# Designing a minibinder for a bacterial carboxymuconolactone decarboxylase-like protein

The binder covers an arginine-rich helix near the start of its target, the loop that follows, and parts of neighbouring helices. The target is a bacterial carboxymuconolactone decarboxylase-like domain-containing protein, and the binder is a 94-residue miniprotein.

Target sequence: MSDDADLKELTRRTARRLFHSLPAGSVGYETWKRFDKTLARELSMFFTGRLYSREVISQQQRELCAVASLTVLHRPHELHAHIHAALNVGASRQQVAEVIFQQVTYGGMPVVVAALDVYARVLGERGEPFPAEEAEPRPPRAGHPRTEPGSRSPLQ

Starting binder: MSEEEIKKKLREILKEILKIFEKVSNEPWFKGLEEEIDKVDSVEDFIYYVNEFGKALARNRSKLSDEDIEKLYEYLDQAYALLEEISGEPVWLR

Predicted starting complex, target first:
Amino acid sequence: MSDDADLKELTRRTARRLFHSLPAGSVGYETWKRFDKTLARELSMFFTGRLYSREVISQQQRELCAVASLTVLHRPHELHAHIHAALNVGASRQQVAEVIFQQVTYGGMPVVVAALDVYARVLGERGEPFPAEEAEPRPPRAGHPRTEPGSRSPLQ
Amino acid sequence: MSEEEIKKKLREILKEILKIFEKVSNEPWFKGLEEEIDKVDSVEDFIYYVNEFGKALARNRSKLSDEDIEKLYEYLDQAYALLEEISGEPVWLR
Repeated sequence: MSDDADLKELTRRTARRLFHSLPAGSVGYETWKRFDKTLARELSMFFTGRLYSREVISQQQRELCAVASLTVLHRPHELHAHIHAALNVGASRQQVAEVIFQQVTYGGMPVVVAALDVYARVLGERGEPFPAEEAEPRPPRAGHPRTEPGSRSPLQ
Repeated sequence: MSEEEIKKKLREILKEILKIFEKVSNEPWFKGLEEEIDKVDSVEDFIYYVNEFGKALARNRSKLSDEDIEKLYEYLDQAYALLEEISGEPVWLR
């Protein structure tokens, strides 16, 4: 069994755990592939496989650091992907909010507001409540049927 | 494994994934899905369903036990590996 096969498996496992909720094009593979498929794969093997699989810090810590950095850098596309990843590896909704709030100290109000708008979109895509709503749980509506996500065919 | 054997295994995996979600959710998307899974034959359609189940994991995470979340990760990993075998592409990259 080759070292390349082991790295490929590690990359797949890491990508699945981080990005299983994201469409194609969210992280960069599809963009890079349009220009050089071999390089796109090599970059993914390095970043997702070798770098993001390291365990010196936990996956949750790694993703919360990414959320902090991408907030201050004002990178909403990349931030969208890494908020999903943070939640996928078990960071709480409150933890993600707290990390974003703290960046007002370093990047000021506009980058934090932009990041919270991205976070709101991620929560909508996931069907999850805002963290403040979780802190004050509401009883289920009596007698009301559960509202289902879209009525579209599974083949859409 | 032949392409047809891989597709048969993919259908089995997708049905196992569906059973896990049906324990915790009544989403309309799941209704009748087992029969639709039996009809899946193109690589593109297999990719579609595996990706949609990845999204379903995210939206149902709070309803699932830790054991079932790990089972879903294992099934999704197996499905992506099989899809790469028949497509020639790492369809799990984003």

All structures and changes in binding here come from prediction, not measurement. Each step makes one mutation in the baseline, the best design so far.

## Helix 4 at the target's Arg17 and His20

The binder's Tyr73 rests against the target's Arg17 and His20 and hydrogen-bonds to the backbone of its Asn88. Does Y73L enhance predicted binding?

Yes, it does, and it becomes the baseline. Leu73 keeps the packing but gives up the hydrogen bond, and the pose shifts, with the binder's Arg94 reaching the target's Phe19 and Pro23. A compact nonpolar side chain may fit better here, though the shift makes the cause hard to isolate.

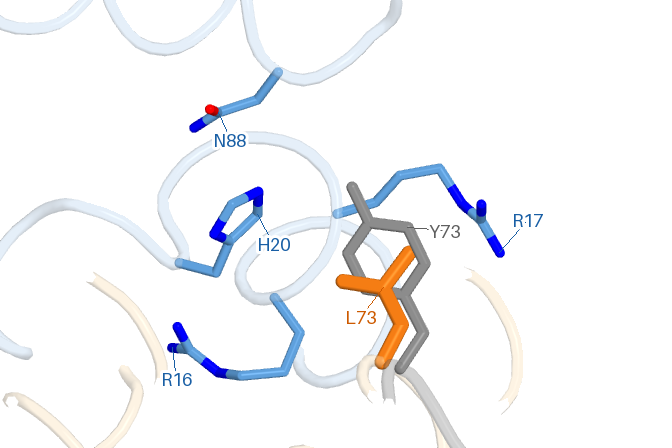
Y73L, with the old side chain in gray, the new one in orange, and the target's Arg16, Arg17, His20 and Asn88 in blue. Dashes in these pictures mark polar contacts in a single prediction; the text counts only contacts that most of the models share.

The binder's Leu73 now lies on the target's Arg17 and His20. Does L73Q reduce the predicted affinity?

Yes, it reduces it, so leucine stays. Gln73 only grazes the target's Arg17 and Asn88. A polar amide is probably a poor substitute against an arginine's hydrocarbon stem and a histidine ring.

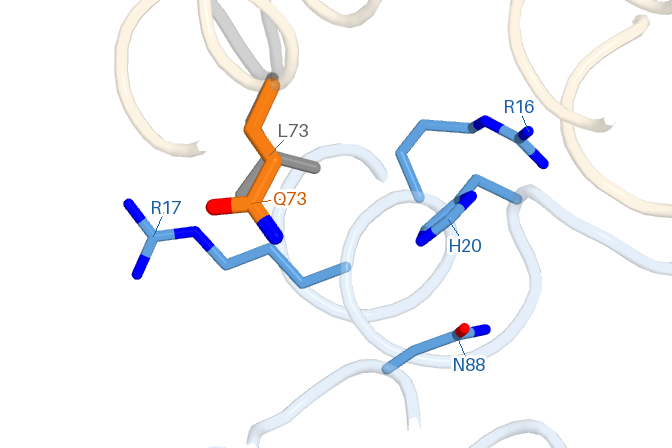
L73Q beside the target's Arg16, Arg17, His20 and Asn88.

## The contact faces of helices 3 and 4

The binder's Ala58, on helix 3, makes only light contact with the target's His20, Ser21, Asn88, Arg126 and Glu128. Would you expect A58T to weaken or strengthen the grip?

It is predicted to weaken it greatly, and alanine stays. The variant cannot be placed reliably on the target, so its contacts are unknown. With so many neighbours, there may be no room for a branched side chain.

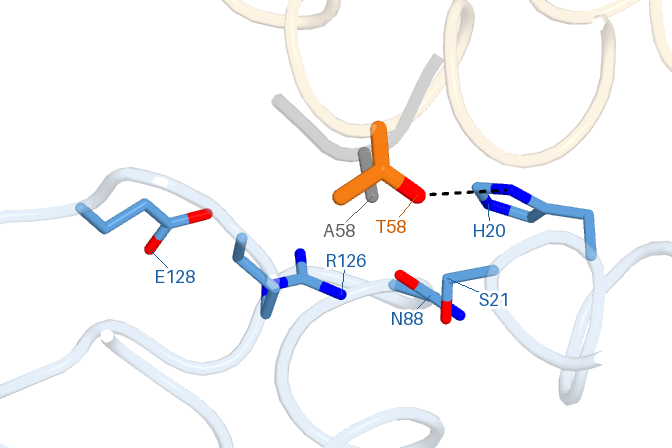
A58T among the target's His20, Ser21, Asn88, Arg126 and Glu128.

On helix 4, the binder's Asp77 packs against the target's Arg12 and Arg13 and forms a salt bridge with Arg12. Suppose we introduce D77N: what happens to binding?

Predicted binding stays about the same, and the baseline keeps aspartate. Asn77 preserves the packing and hydrogen-bonds to the target's Glu9 and Arg12. These bonds may make up for the lost salt bridge, suggesting that the charge is dispensable here.

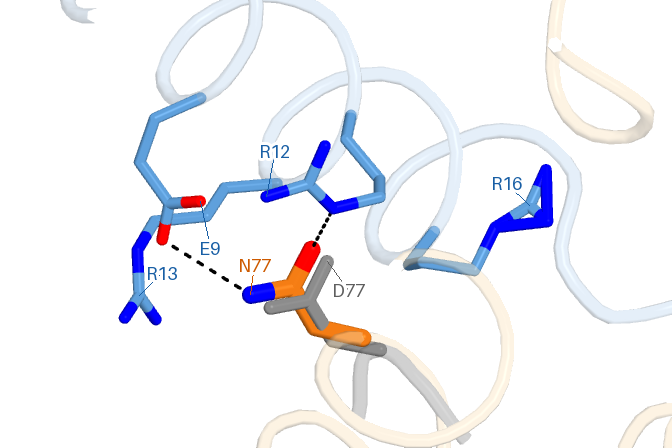
D77N with the target's Glu9, Arg12, Arg13 and Arg16.

Back on helix 3, the binder's Leu57 leans on the target's His20. Does the L57Q variant enhance binding in the model?

No, predicted binding falls sharply, and leucine is retained. No trustworthy pose emerges. The target's His20 may need a nonpolar partner, or the leucine may help hold the binder's own helices together.

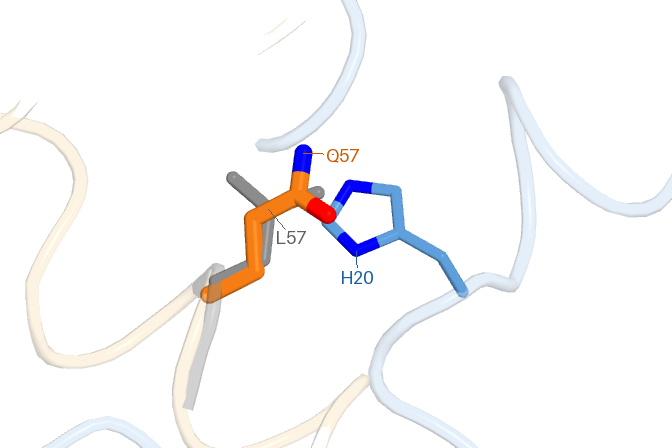
L57Q next to the target's His20.

## Around the target's Pro23 and Ala24

The binder's Asn51, also on helix 3, just brushes the target's His20, Pro23 and Ala24. Does N51E reduce the computed affinity?

No, it raises it, and the mutation joins Y73L in the baseline. Glu51 makes only faint contact with the target's His20, so direct contacts do not explain the gain. A negative charge may suit this generally basic surface.

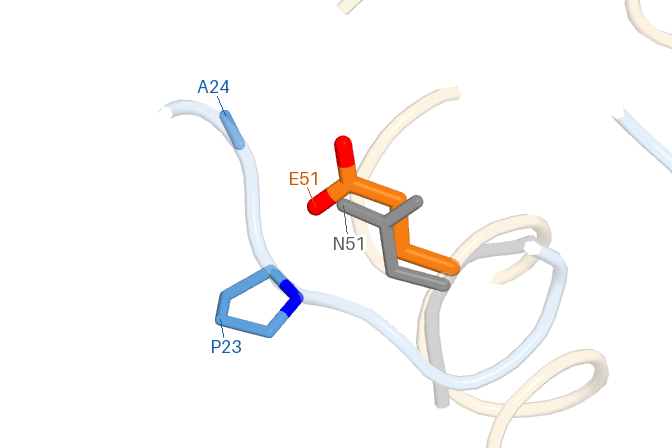
N51E near the target's Pro23 and Ala24.

Val91, in the binder's terminal loop, has no consistent contact with the target. Does V91F weaken or strengthen the modelled grip?

It strengthens it, and V91F is carried forward too. Phe91 packs against the target's Ala24, while the binder's Glu51 now rests on the target's Pro23 and hydrogen-bonds to the Ala24 backbone. The larger ring probably spans a gap that valine cannot, and may help seat this target loop.

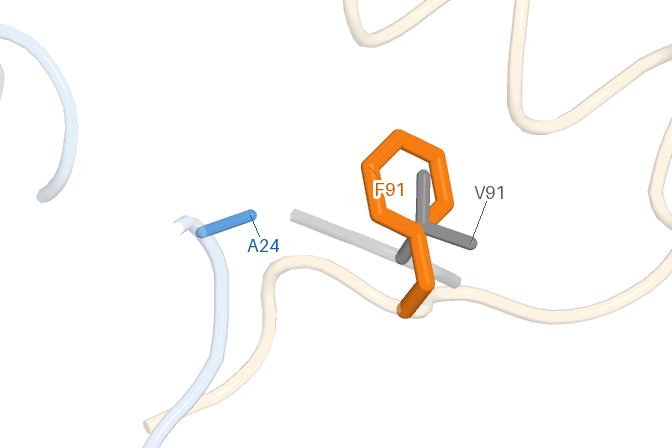
V91F beside the target's Ala24.

With Glu51 now engaging the target's Pro23 and Ala24, what happens to binding if we introduce E51Y?

Predicted binding decreases steeply, so glutamate stays. Tyr51 lies against the target's Leu22 and Pro23 but lacks the hydrogen bond, and the binder's Tyr80 loses touch with the target's Ala24. Ring packing apparently cannot replace what the carboxylate provides.

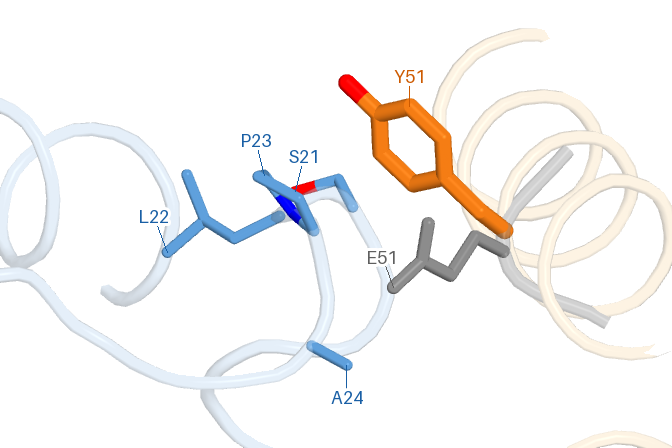
E51Y with the target's Ser21, Leu22, Pro23 and Ala24.

Starting again from Glu51 and the same loop contacts, does E51I enhance predicted binding?

No, it reduces it greatly and is set aside. Ile51 packs on the target's Pro23 and Ala24, but its side chain cannot hydrogen-bond, and the binder's Leu73 leaves the target's His20. Nonpolar contact alone seems insufficient at position 51.

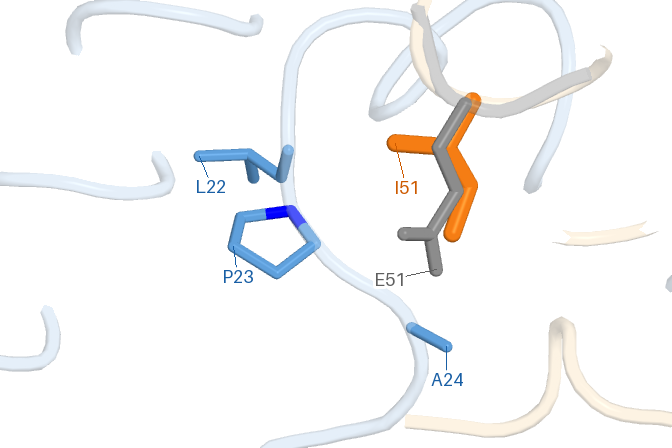
E51I against the target's Leu22, Pro23 and Ala24.

E51K reverses the charge of the same glutamate, the partner of the target's Ala24 backbone. Does it reduce the predicted affinity?

Yes, by a wide margin, and Glu51 remains. Lys51 touches the target's Ala24, but the binder's Tyr80 and Phe91 both lose that contact. Like the tyrosine and isoleucine side chains, lysine offers no negative charge and fails to reproduce the hydrogen bond, either of which could explain the drop.

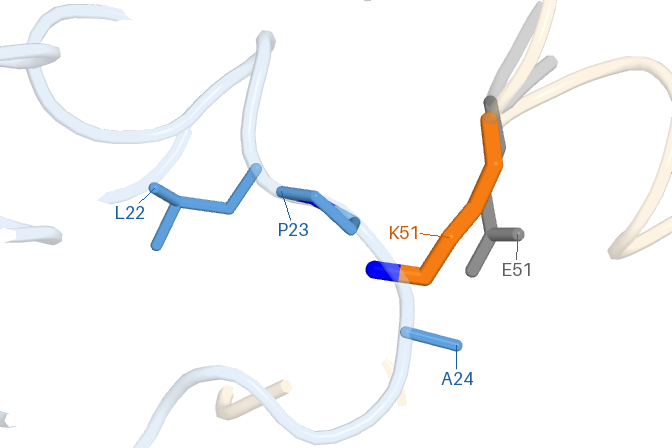
E51K by the target's Leu22, Pro23 and Ala24.

## The target's arginine-rich helix and Asn88

The binder's Asp77 holds the target's Arg12 and Arg13 through packing and hydrogen bonds, plus a salt bridge to Arg12. Would D77P weaken or strengthen the predicted grip?

It weakens it severely and is not kept. Pro77 packs against the target's Arg12, Arg13 and Arg16, but the polar bonds disappear. Since asparagine is tolerated, the likely trouble is lost hydrogen bonding or proline's distortion of helix 4, rather than lost charge alone.

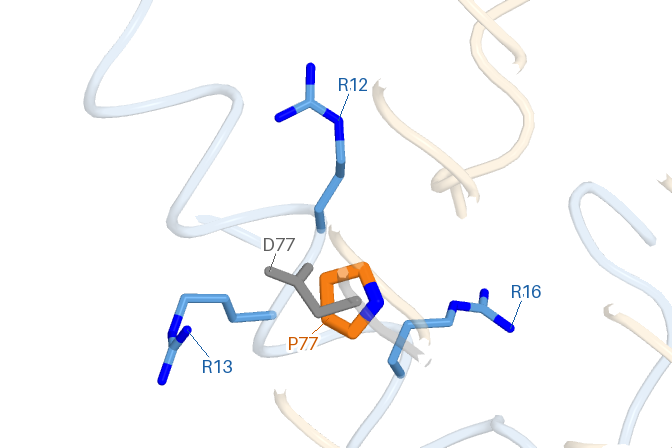
D77P facing the target's Arg12, Arg13 and Arg16.

From helix 3, the binder's Arg61 hydrogen-bonds to the backbone of the target's Asn88. What happens to binding with R61N?

Predicted binding decreases, so arginine stays. Asn61 loses that bond, and its backbone instead bonds to Arg141 in the target's tail. Asparagine is probably too short to reach the original partner.

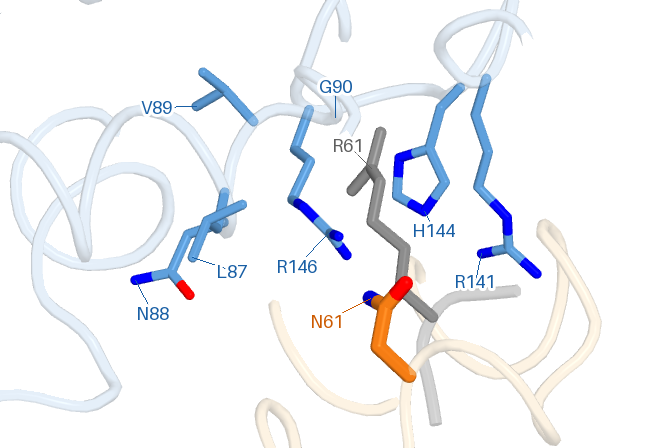
R61N with the target's Leu87 to Gly90, Arg141, His144 and Arg146.

The binder's Leu73 still packs against the target's Arg17 and His20. Does the L73A variant enhance computed binding?

No, it reduces it drastically, and the baseline is unchanged. Ala73 merely skims the target's Arg16, and salt bridges are lost between the binder's Glu70 and the target's Arg17, and between the binder's Asp77 and the target's Arg12. A methyl group seems too small to fill the site and steady its neighbours.

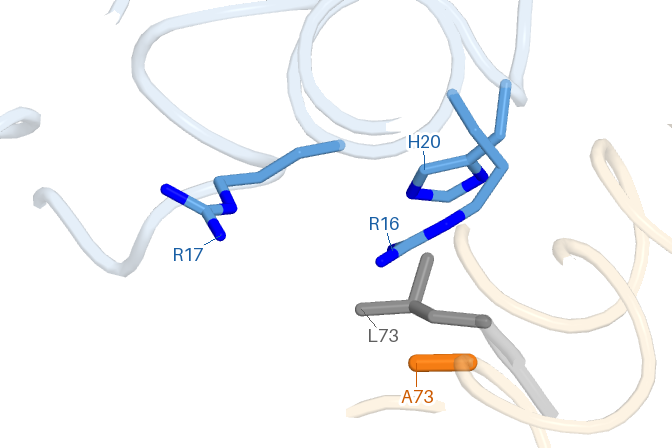
L73A near the target's Arg16, Arg17 and His20.

L73N puts a polar residue of similar size on that same patch of the target's Arg17 and His20. Does it reduce the expected affinity?

Yes, it reduces it greatly, so leucine remains. Asn73 hydrogen-bonds to the target's Arg16 and touches Arg17, but not His20. The pose shifts, and the binder's Glu51 loses its hold on the target loop. Together, the variants suggest that position 73 needs both moderate bulk and nonpolar character.

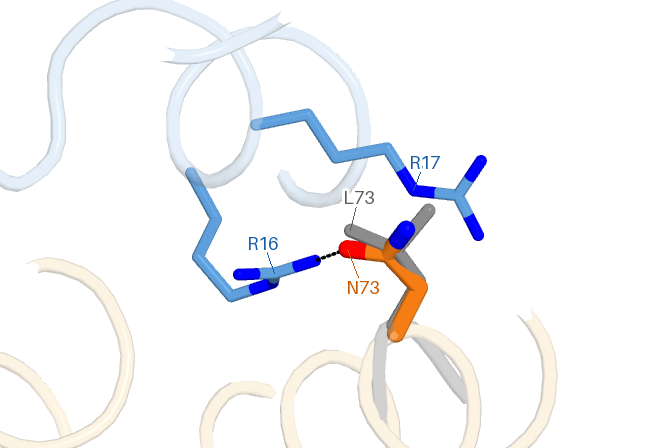
L73N with the target's Arg16 and Arg17, the old binder overlaid on the new pose.

Further along helix 4, the binder's Ala81 sits against the target's Arg12. Does A81E weaken or strengthen the grip in the model?

It weakens it, and alanine is kept. Glu81 keeps the packing and forms a salt bridge with the target's Arg12, but the binder's Asp77 loses hydrogen bonds to the target's Arg12 and Arg13. The new acid may compete for an arginine that is already well engaged.

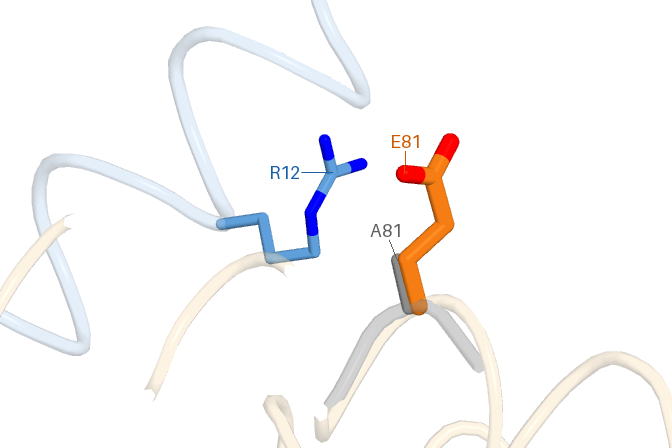
A81E beside the target's Arg12.

The binder's Glu84 forms a salt bridge with the target's Lys8. If we introduce E84Q, what happens to binding?

Predicted binding drops sharply, and glutamate stays. Gln84 hardly reaches the target's Lys8. The two side chains are nearly the same shape, so the charge is probably what matters here, unlike at position 77.

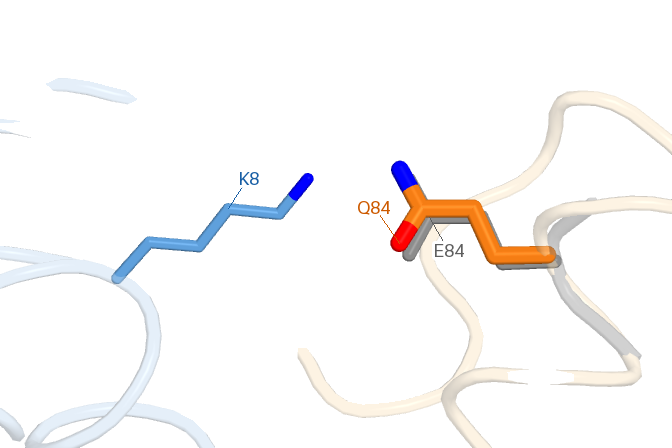
E84Q and the target's Lys8, the old binder overlaid on the new pose.

## The whole interface

The best design combines Y73L, N51E and V91F. It is predicted to bind far better than the starting binder, with a confidently modelled interface.

Final binder: MSEEEIKKKLREILKEILKIFEKVSNEPWFKGLEEEIDKVDSVEDFIYYVEEFGKALARNRSKLSDEDIEKLLEYLDQAYALLEEISGEPFWLR

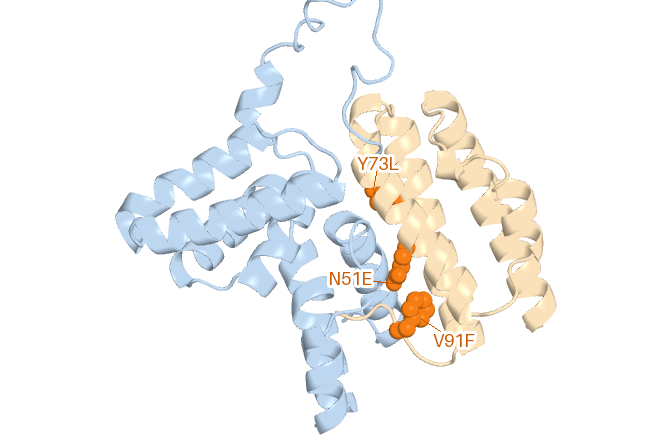
The final complex, with the target in pale blue, the binder in pale orange and the side chains that differ from the start as orange spheres.

## What this target wants from a binder

Around the target's His20, the predictions favor nonpolar side chains of the right size: leucine at binder positions 57 and 73, and a small alanine at 58. At the target's Pro23 and Ala24, they favor glutamate at 51 and phenylalanine at 91. A long arginine at 61 reaches the backbone of the target's Asn88.

Along the target's basic helix, they favor an acid at binder position 84 for Lys8, aspartate or asparagine at 77 for Arg12, and alanine at 81. The binder's Glu70, Tyr80, Glu89 and Trp92 to Arg94 also contribute modelled contacts, though no step tests them.

The predictions argue against glutamine at 57 or 84, threonine at 58, asparagine at 61, small or polar residues at 73, proline at 77, and tyrosine, isoleucine or lysine at 51. They also caution against adding acid wherever the target is basic: a new salt bridge, as at 81, can come at the expense of bonds already in place.